The target is a UPF0033 domain-containing protein from Bacillota.

Target sequence: MIEVDCLGEICPVPIIRIKENLKSMKSGDSIKVVTDHSCTQQSVMDFFKNKKFKVQCEEVINGVWEITVIKG

Starting nanobody, numbered sequentially along its chain: QVQLVESGGGLVQPRGSLRLSCAASGFTDSIYFISWYRQAPGKEREMVSTINMRSGELNYSDSVKGRFTISRDNAKNTVYLHMNSLKPEDTAVYYCNALLDDGNPWGQGTQVTVSS

Predicted starting complex, target first:
Amino acid sequence: MIEVDCLGEICPVPIIRIKENLKSMKSGDSIKVVTDHSCTQQSVMDFFKNKKFKVQCEEVINGVWEITVIKG
Amino acid sequence: QVQLVESGGGLVQPRGSLRLSCAASGFTDSIYFISWYRQAPGKEREMVSTINMRSGELNYSDSVKGRFTISRDNAKNTVYLHMNSLKPEDTAVYYCNALLDDGNPWGQGTQVTVSS
Repeated sequence: MIEVDCLGEICPVPIIRIKENLKSMKSGDSIKVVTDHSCTQQSVMDFFKNKKFKVQCEEVINGVWEITVIKG
Repeated sequence: QVQLVESGGGLVQPRGSLRLSCAASGFTDSIYFISWYRQAPGKEREMVSTINMRSGELNYSDSVKGRFTISRDNAKNTVYLHMNSLKPEDTAVYYCNALLDDGNPWGQGTQVTVSS
């Protein structure tokens, strides 16, 4: 699993970083993004839906989210 | 394809104001975000401001918050960066960038110079 630290970064930067990592990933591989911006959660979900990806999000502590994108 | 053309750069006095334009053409309905970045000589390119073209949500870097405003003209597929209270540290080439499903095109850049 690839992890990307996006604390302090605003959209669309986290999406761009996910896209760059997906180029080298195999089907079934996942990438986890850590963010402190709630708008990143919705933007990632919107960008990757219907593109053969699974997207999961969990608020792991107050104000910090982990977003997992799984390549289909 | 989407093409981006920046304009509005120039020489301005400290504490002055300037408005940059980013005109988008092509398949503009496919754009998720329009963002402004800047790059000063010898420095890495940094994000300045962004607009979510789907939701209208605006965001700013800490370095420009309260001084810069991003806006759009819905009818013209144009995004503006309104820069106020300019400082010599704002001197840079300003680039506009779009996020698409399959692509992340850049404009050519426009120079902003804030003289001391």

All structures and binding effects described here are computed predictions, and none has been measured.

## Round 1: S55F and D101F

The binder's S55, in CDR2, has no stable contact with the target. D101, in CDR3, forms a backbone hydrogen bond to target K19 and a salt bridge with target K51. Replacing both with phenylalanine is predicted to stabilize the complex greatly, and the variant becomes the parent, the design on which further substitutions are made.

F101 keeps the backbone bond and lies against target F47, F48 and K51, while F55 rests on target Q42 and D46. Binder R54 also gains a salt bridge with D46. Both rings probably help by burying surface, although this round cannot separate their contributions.

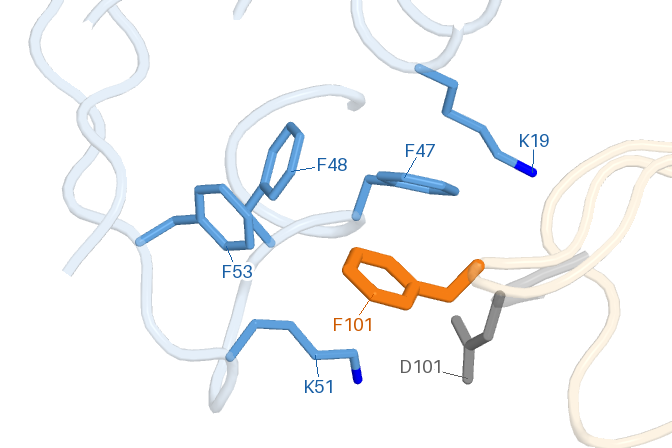
D101F, with the old side chain in gray, the new one in orange, and target K19, F47, F48, K51 and F53 in blue. Only one of the repeated predictions is pictured each time, with dashes for its possible hydrogen bonds; the description keeps to bonds found in a majority of the models.

## Round 2: N52D and G103P

N52 in CDR2 only grazes target S43, and G103 in CDR3 makes a backbone hydrogen bond to target K19. With N52D and G103P, the design ranks worse than the parent.

Neither new residue holds a contact with the target, although binder N104 picks up a hydrogen bond to K19. Proline may restrict the loop, and aspartate may be repelled by target D46.

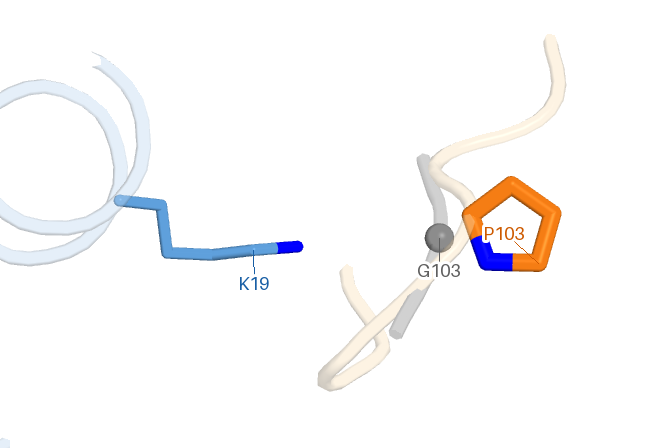
G103P beside target K19.

## Round 3: L100H and G103P

G103P is now paired with L100H, so both substitutions replace CDR3 residues whose backbones bond to target K19. The variant is predicted to bind far worse.

H100 preserves its bond, but P103 again loses contact. The binder's F55 also leaves target Q42, and F101 leaves target F48. Proline is a plausible common cause in both rounds, though it is not tested alone.

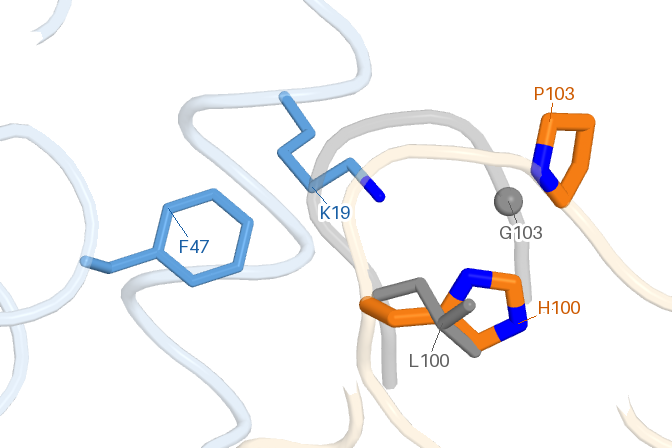
L100H and G103P with target K19 and F47.

## Round 4: Y32D and S35G

In CDR1, Y32 lies against target D46 and F47, and S35 lightly brushes target P12. Together, Y32D and S35G are predicted to impair binding.

D32 still reaches F47 but no longer D46, and the salt bridge from binder R54 to D46 disappears. A carboxylate is probably a poor replacement for a ring beside an acidic target residue, while glycine may loosen the packing around P12.

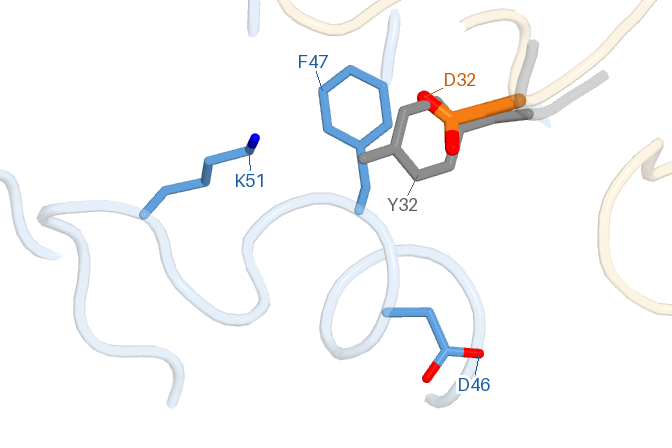
Y32D near target D46, F47 and K51.

## Round 5: Y32H and F101D

Y32H alters the ring that meets target D46 and F47, and F101D restores the starting aspartate in place of the ring on target F47, F48 and K51. The pair is predicted to destabilize the complex severely.

H32 touches only F47, and D101 retains only its backbone bond to target K19. Binder G103 loses its own bond to K19. The loss of aromatic packing around F47 is a likely cause.

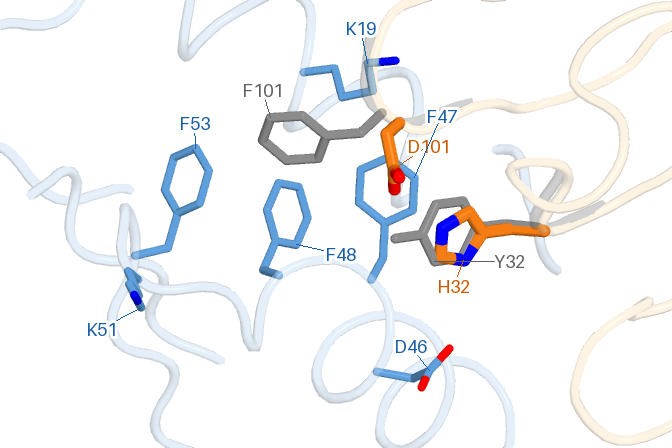
F101D and Y32H with target K19, D46, F47, F48, K51 and F53.

## Round 6: T50L and F55L

Leucine replaces two CDR2 residues: T50, which sits against target C11 and P12, and F55, which covers target Q42 and D46. This design ranks far worse.

Despite its greater size, L50 scarcely contacts C11 and P12, and L55 keeps only Q42. Binder M47 and L99 lose target V13 and P12, respectively, which suggests that leucine at position 50 disturbs the fit around the target loop.

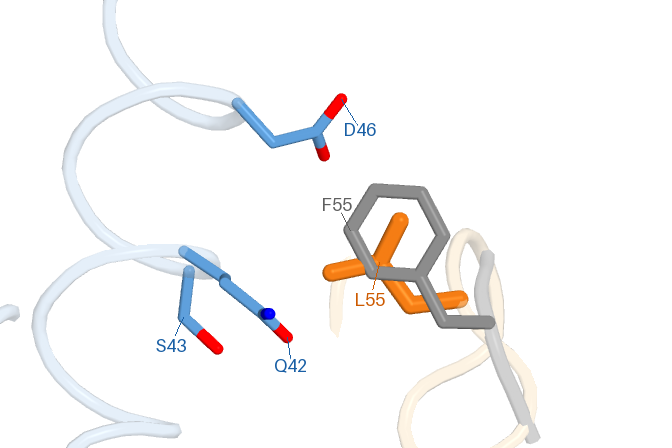
F55L beside target Q42, S43 and D46.

## Round 7: G103D

G103D adds an acidic side chain where the binder's backbone bonds to target K19. Predicted binding is essentially unchanged, and the parent is retained.

D103 keeps the bond and forms no salt bridge with the lysine. The position appears to contribute through its main chain, without a strict need for glycine.

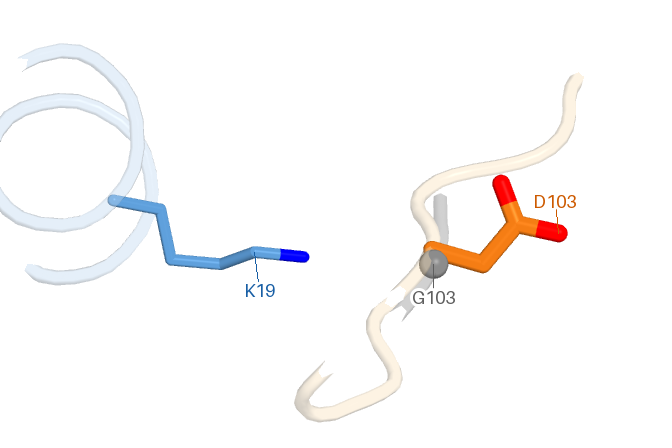
G103D next to target K19.

## Round 8: F33P and S35G

F33 in CDR1 contacts target C11, P12 and S43, while S35 sits at the edge of P12. The combination of F33P and S35G is predicted to impair binding severely.

The variant cannot be placed on the target with confidence, so its contacts are unknown. Removing a central ring while changing backbone flexibility at two nearby positions may deform the binding surface.

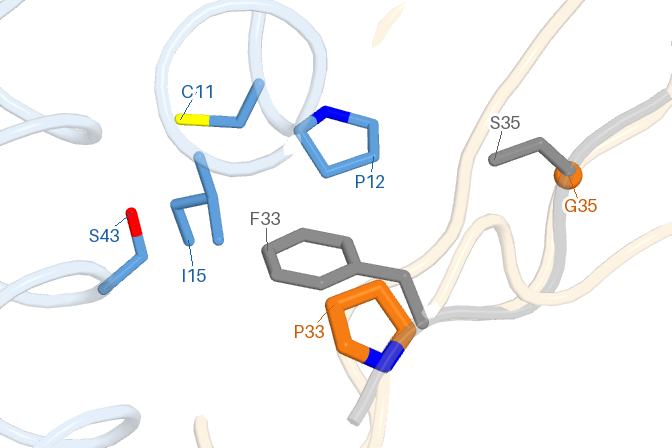
F33P and S35G, overlaid on the parent's pose, with target C11, P12, I15 and S43.

## Round 9: Y32F and F55L

Y32F removes the hydroxyl from the ring on target D46 and F47, and F55L shrinks the side chain on target Q42 and D46. The variant ranks about level with the parent and is not carried forward.

F32 maintains both contacts, so the hydroxyl seems dispensable. L55 holds only Q42, as in round 6. Its apparent tolerance here points to T50L as the main liability in that round.

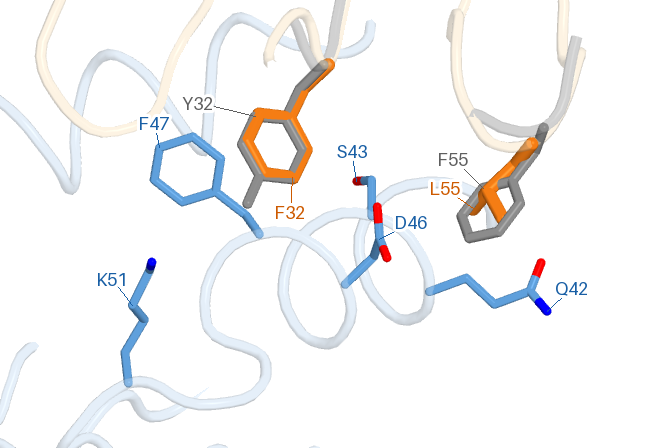
Y32F and F55L with target Q42, S43, D46, F47 and K51.

## Round 10: Y32W and N104Y

Y32W enlarges the ring on target D46 and F47, while N104Y replaces a CDR3 residue in marginal contact with target I16 and K19. The resulting nanobody is predicted to bind worse.

W32 reaches the same residues as tyrosine. Y104 settles on I16, but binder L99 loses that contact and G103 loses its bond to K19. The added bulk may displace existing CDR3 interactions.

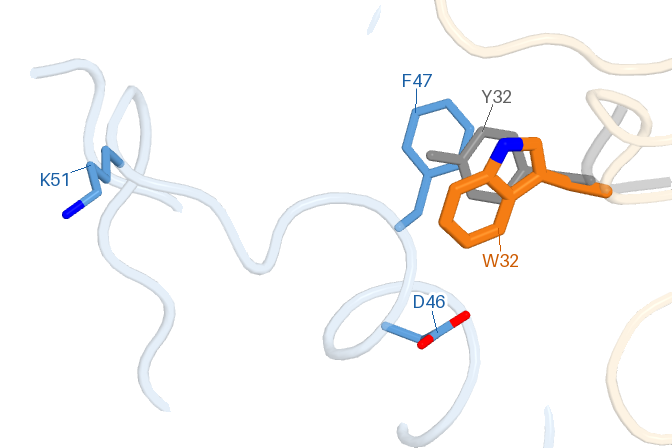
Y32W near target D46, F47 and K51.

## Round 11: F55T

F55T alone puts a small polar residue in place of the ring on target Q42 and D46. It is predicted to destabilize the complex.

T55 makes no lasting contact, and D46 also loses its packing with binder Y32 and its salt bridge with binder R54. Since leucine seems tolerated, position 55 probably needs a hydrophobic side chain long enough to reach the target helix.

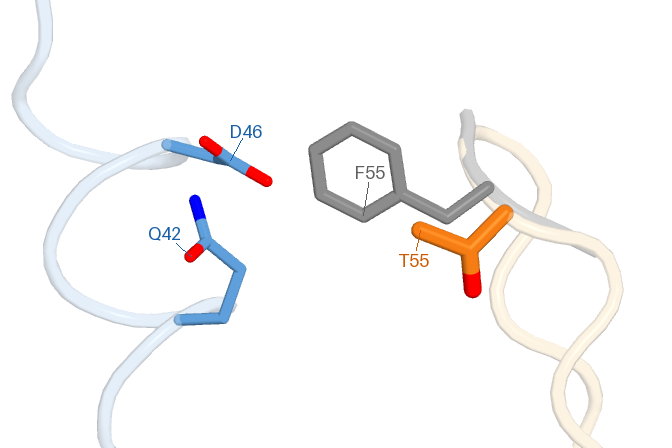
F55T opposite target Q42 and D46.

## Round 12: R54K and F101D

In the parent, R54 in CDR2 forms a salt bridge with target D46, and F101 lies on target F47, F48 and K51. With R54K and F101D, the design ranks far worse.

K54 keeps the positive charge but does not engage the target. D101 recovers the starting salt bridge with K51 and loses the ring's packing. As in round 5, the result suggests that position 101 favors nonpolar contact, although neither round isolates it.

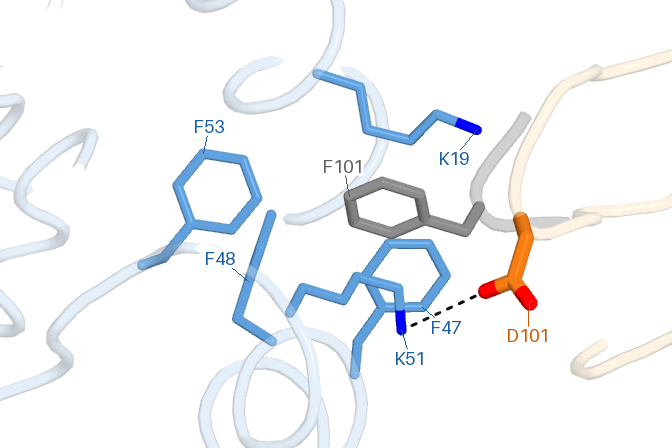
F101D among target K19, F47, F48, K51 and F53.

## Round 13: F33W

F33W enlarges the CDR1 ring that meets target C11, P12 and S43. The substitution is predicted to improve binding, and this variant becomes the parent.

W33 rests on C11 and P12. Elsewhere, binder T50 gains a hydrogen bond to the C11 backbone, E57 gains one to target T40, and F55 reaches S43, although F101 loses its bond to target K19. The indole adds no new partner itself, so it may act by seating CDR2 more favorably.

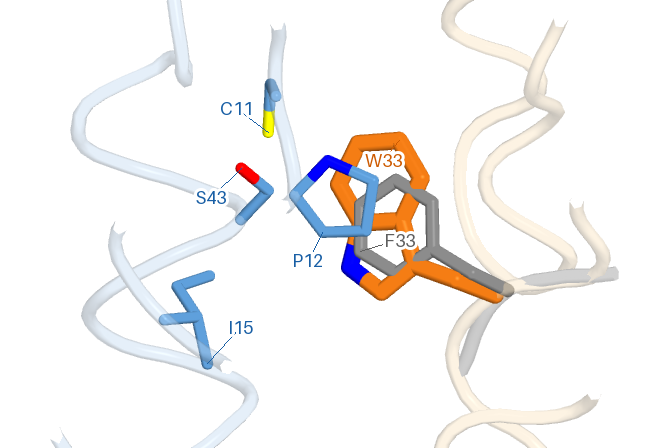
F33W with target C11, P12, I15 and S43.

## Round 14: S35L and E57Y

The binder's S35 only skims target P12, while E57 in CDR2 touches and hydrogen-bonds to target T40. The variant carrying S35L and E57Y is predicted to bind better and replaces the parent.

L35 packs against P12. Y57 exchanges T40 for target C39 and Q42, with a hydrogen bond to Q42, and binder F101 regains its bond to target K19. A few contacts lapse, including that of framework M47 with P12. Both new side chains plausibly fill underused space, but either could account for the gain.

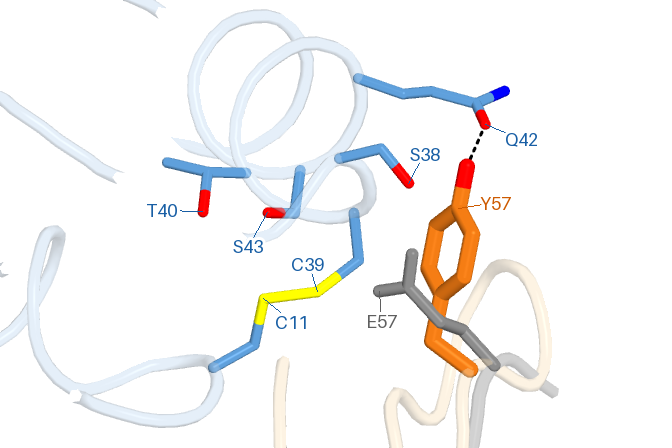
E57Y with target C11, S38, C39, T40, Q42 and S43.

## Round 15: T50I

The parent's T50 hydrogen-bonds to the backbone of target C11 and leans on target P12. T50I is predicted to destabilize the complex greatly.

I50 still touches P12 but cannot make the bond, and binder L99 loses target P12 and F47. Together with round 6, this suggests a tight site that suits a small hydroxyl-bearing residue better than a larger aliphatic one.

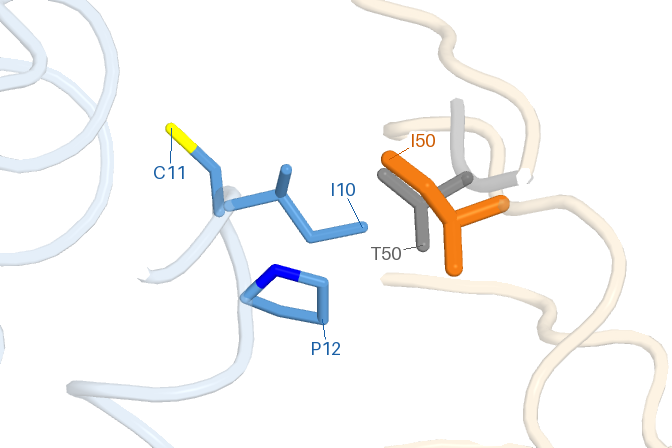
T50I beside target I10, C11 and P12.

## Round 16: N52K

N52K introduces a long, positive side chain where the binder makes only slight contact with target S43. The design ranks far worse than the parent.

K52 contacts target S43 and D46 and forms a salt bridge with D46, while binder W33 loses a contact with S43 that it has in the current parent. These changes do not readily explain so large a penalty. Crowding near binder R54 or the cost of burying a charge may contribute.

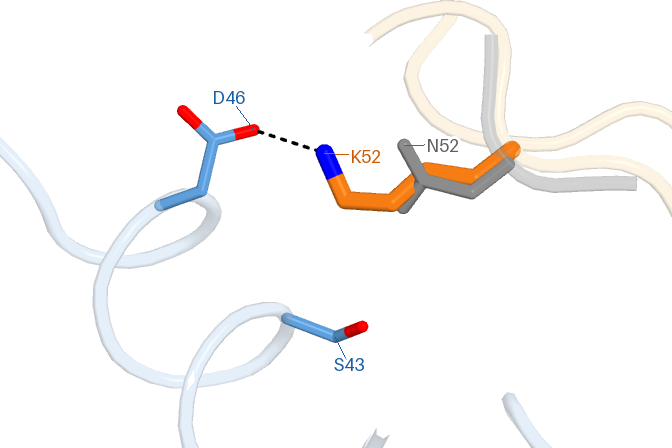
N52K near target S43 and D46.

## Round 17: N59F and G103W

N59 in CDR2 rests on target I10 and C11, and G103 bonds through its backbone to target K19. Introducing N59F and G103W is predicted to impair binding.

F59 keeps both contacts and extends to target H37 and C39, while W103 preserves the backbone bond. The contacts leave the decline unexplained, and it cannot be assigned to either substitution.

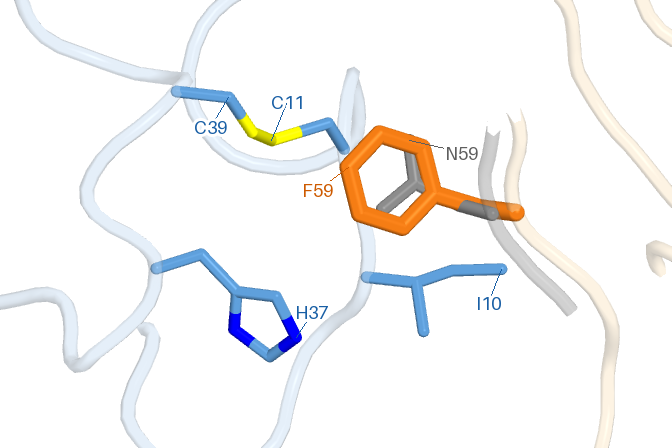
N59F with target I10, C11, H37 and C39.

## What the predictions favor

The best design overall is that of round 14, which carries F33W, S35L, S55F, E57Y and D101F. It ranks far better than the starting nanobody, and its interface is predicted with confidence.

Final sequence: QVQLVESGGGLVQPRGSLRLSCAASGFTDSIYWILWYRQAPGKEREMVSTINMRFGYLNYSDSVKGRFTISRDNAKNTVYLHMNSLKPEDTAVYYCNALLFDGNPWGQGTQVTVSS

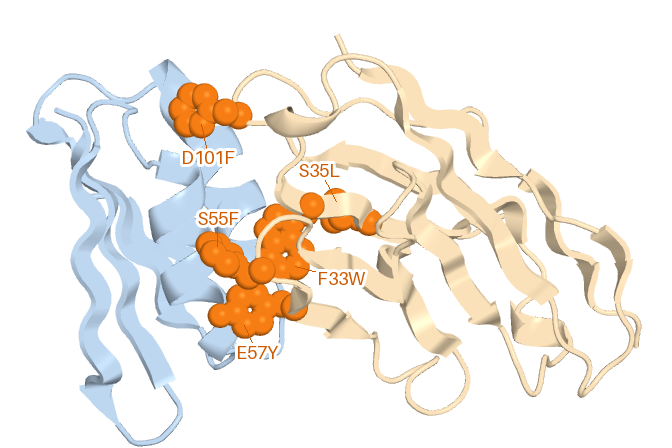
The final complex, with the target in pale blue, the binder in pale orange, and side chains that differ from the start as orange spheres.

The predictions favor large nonpolar side chains at selected sites. Against the target loop from I10 to P12, they prefer tryptophan at binder position 33 and a small, hydrogen-bonding threonine at 50, with L35, M47 and N59 alongside. Along the target helix from C39 to F48, they favor tyrosine or phenylalanine at binder position 32, a sizeable hydrophobic residue at 55 and an aromatic ring at 101. Binder Y57 and R54 add polar links to target Q42 and D46. In CDR3, L99 spans target P12, I15, I16 and F47, and the backbone at 100, 101 and 103 holds target K19.

The clearest changes to avoid, each tested alone, are isoleucine at binder position 50, lysine at 52 and threonine at 55. Paired substitutions also argue against proline at 33 or 103 and aspartate at 32 or 101. An added contact or salt bridge does not by itself improve predicted binding, and extra bulk appears useful only where the surrounding interface can accommodate it.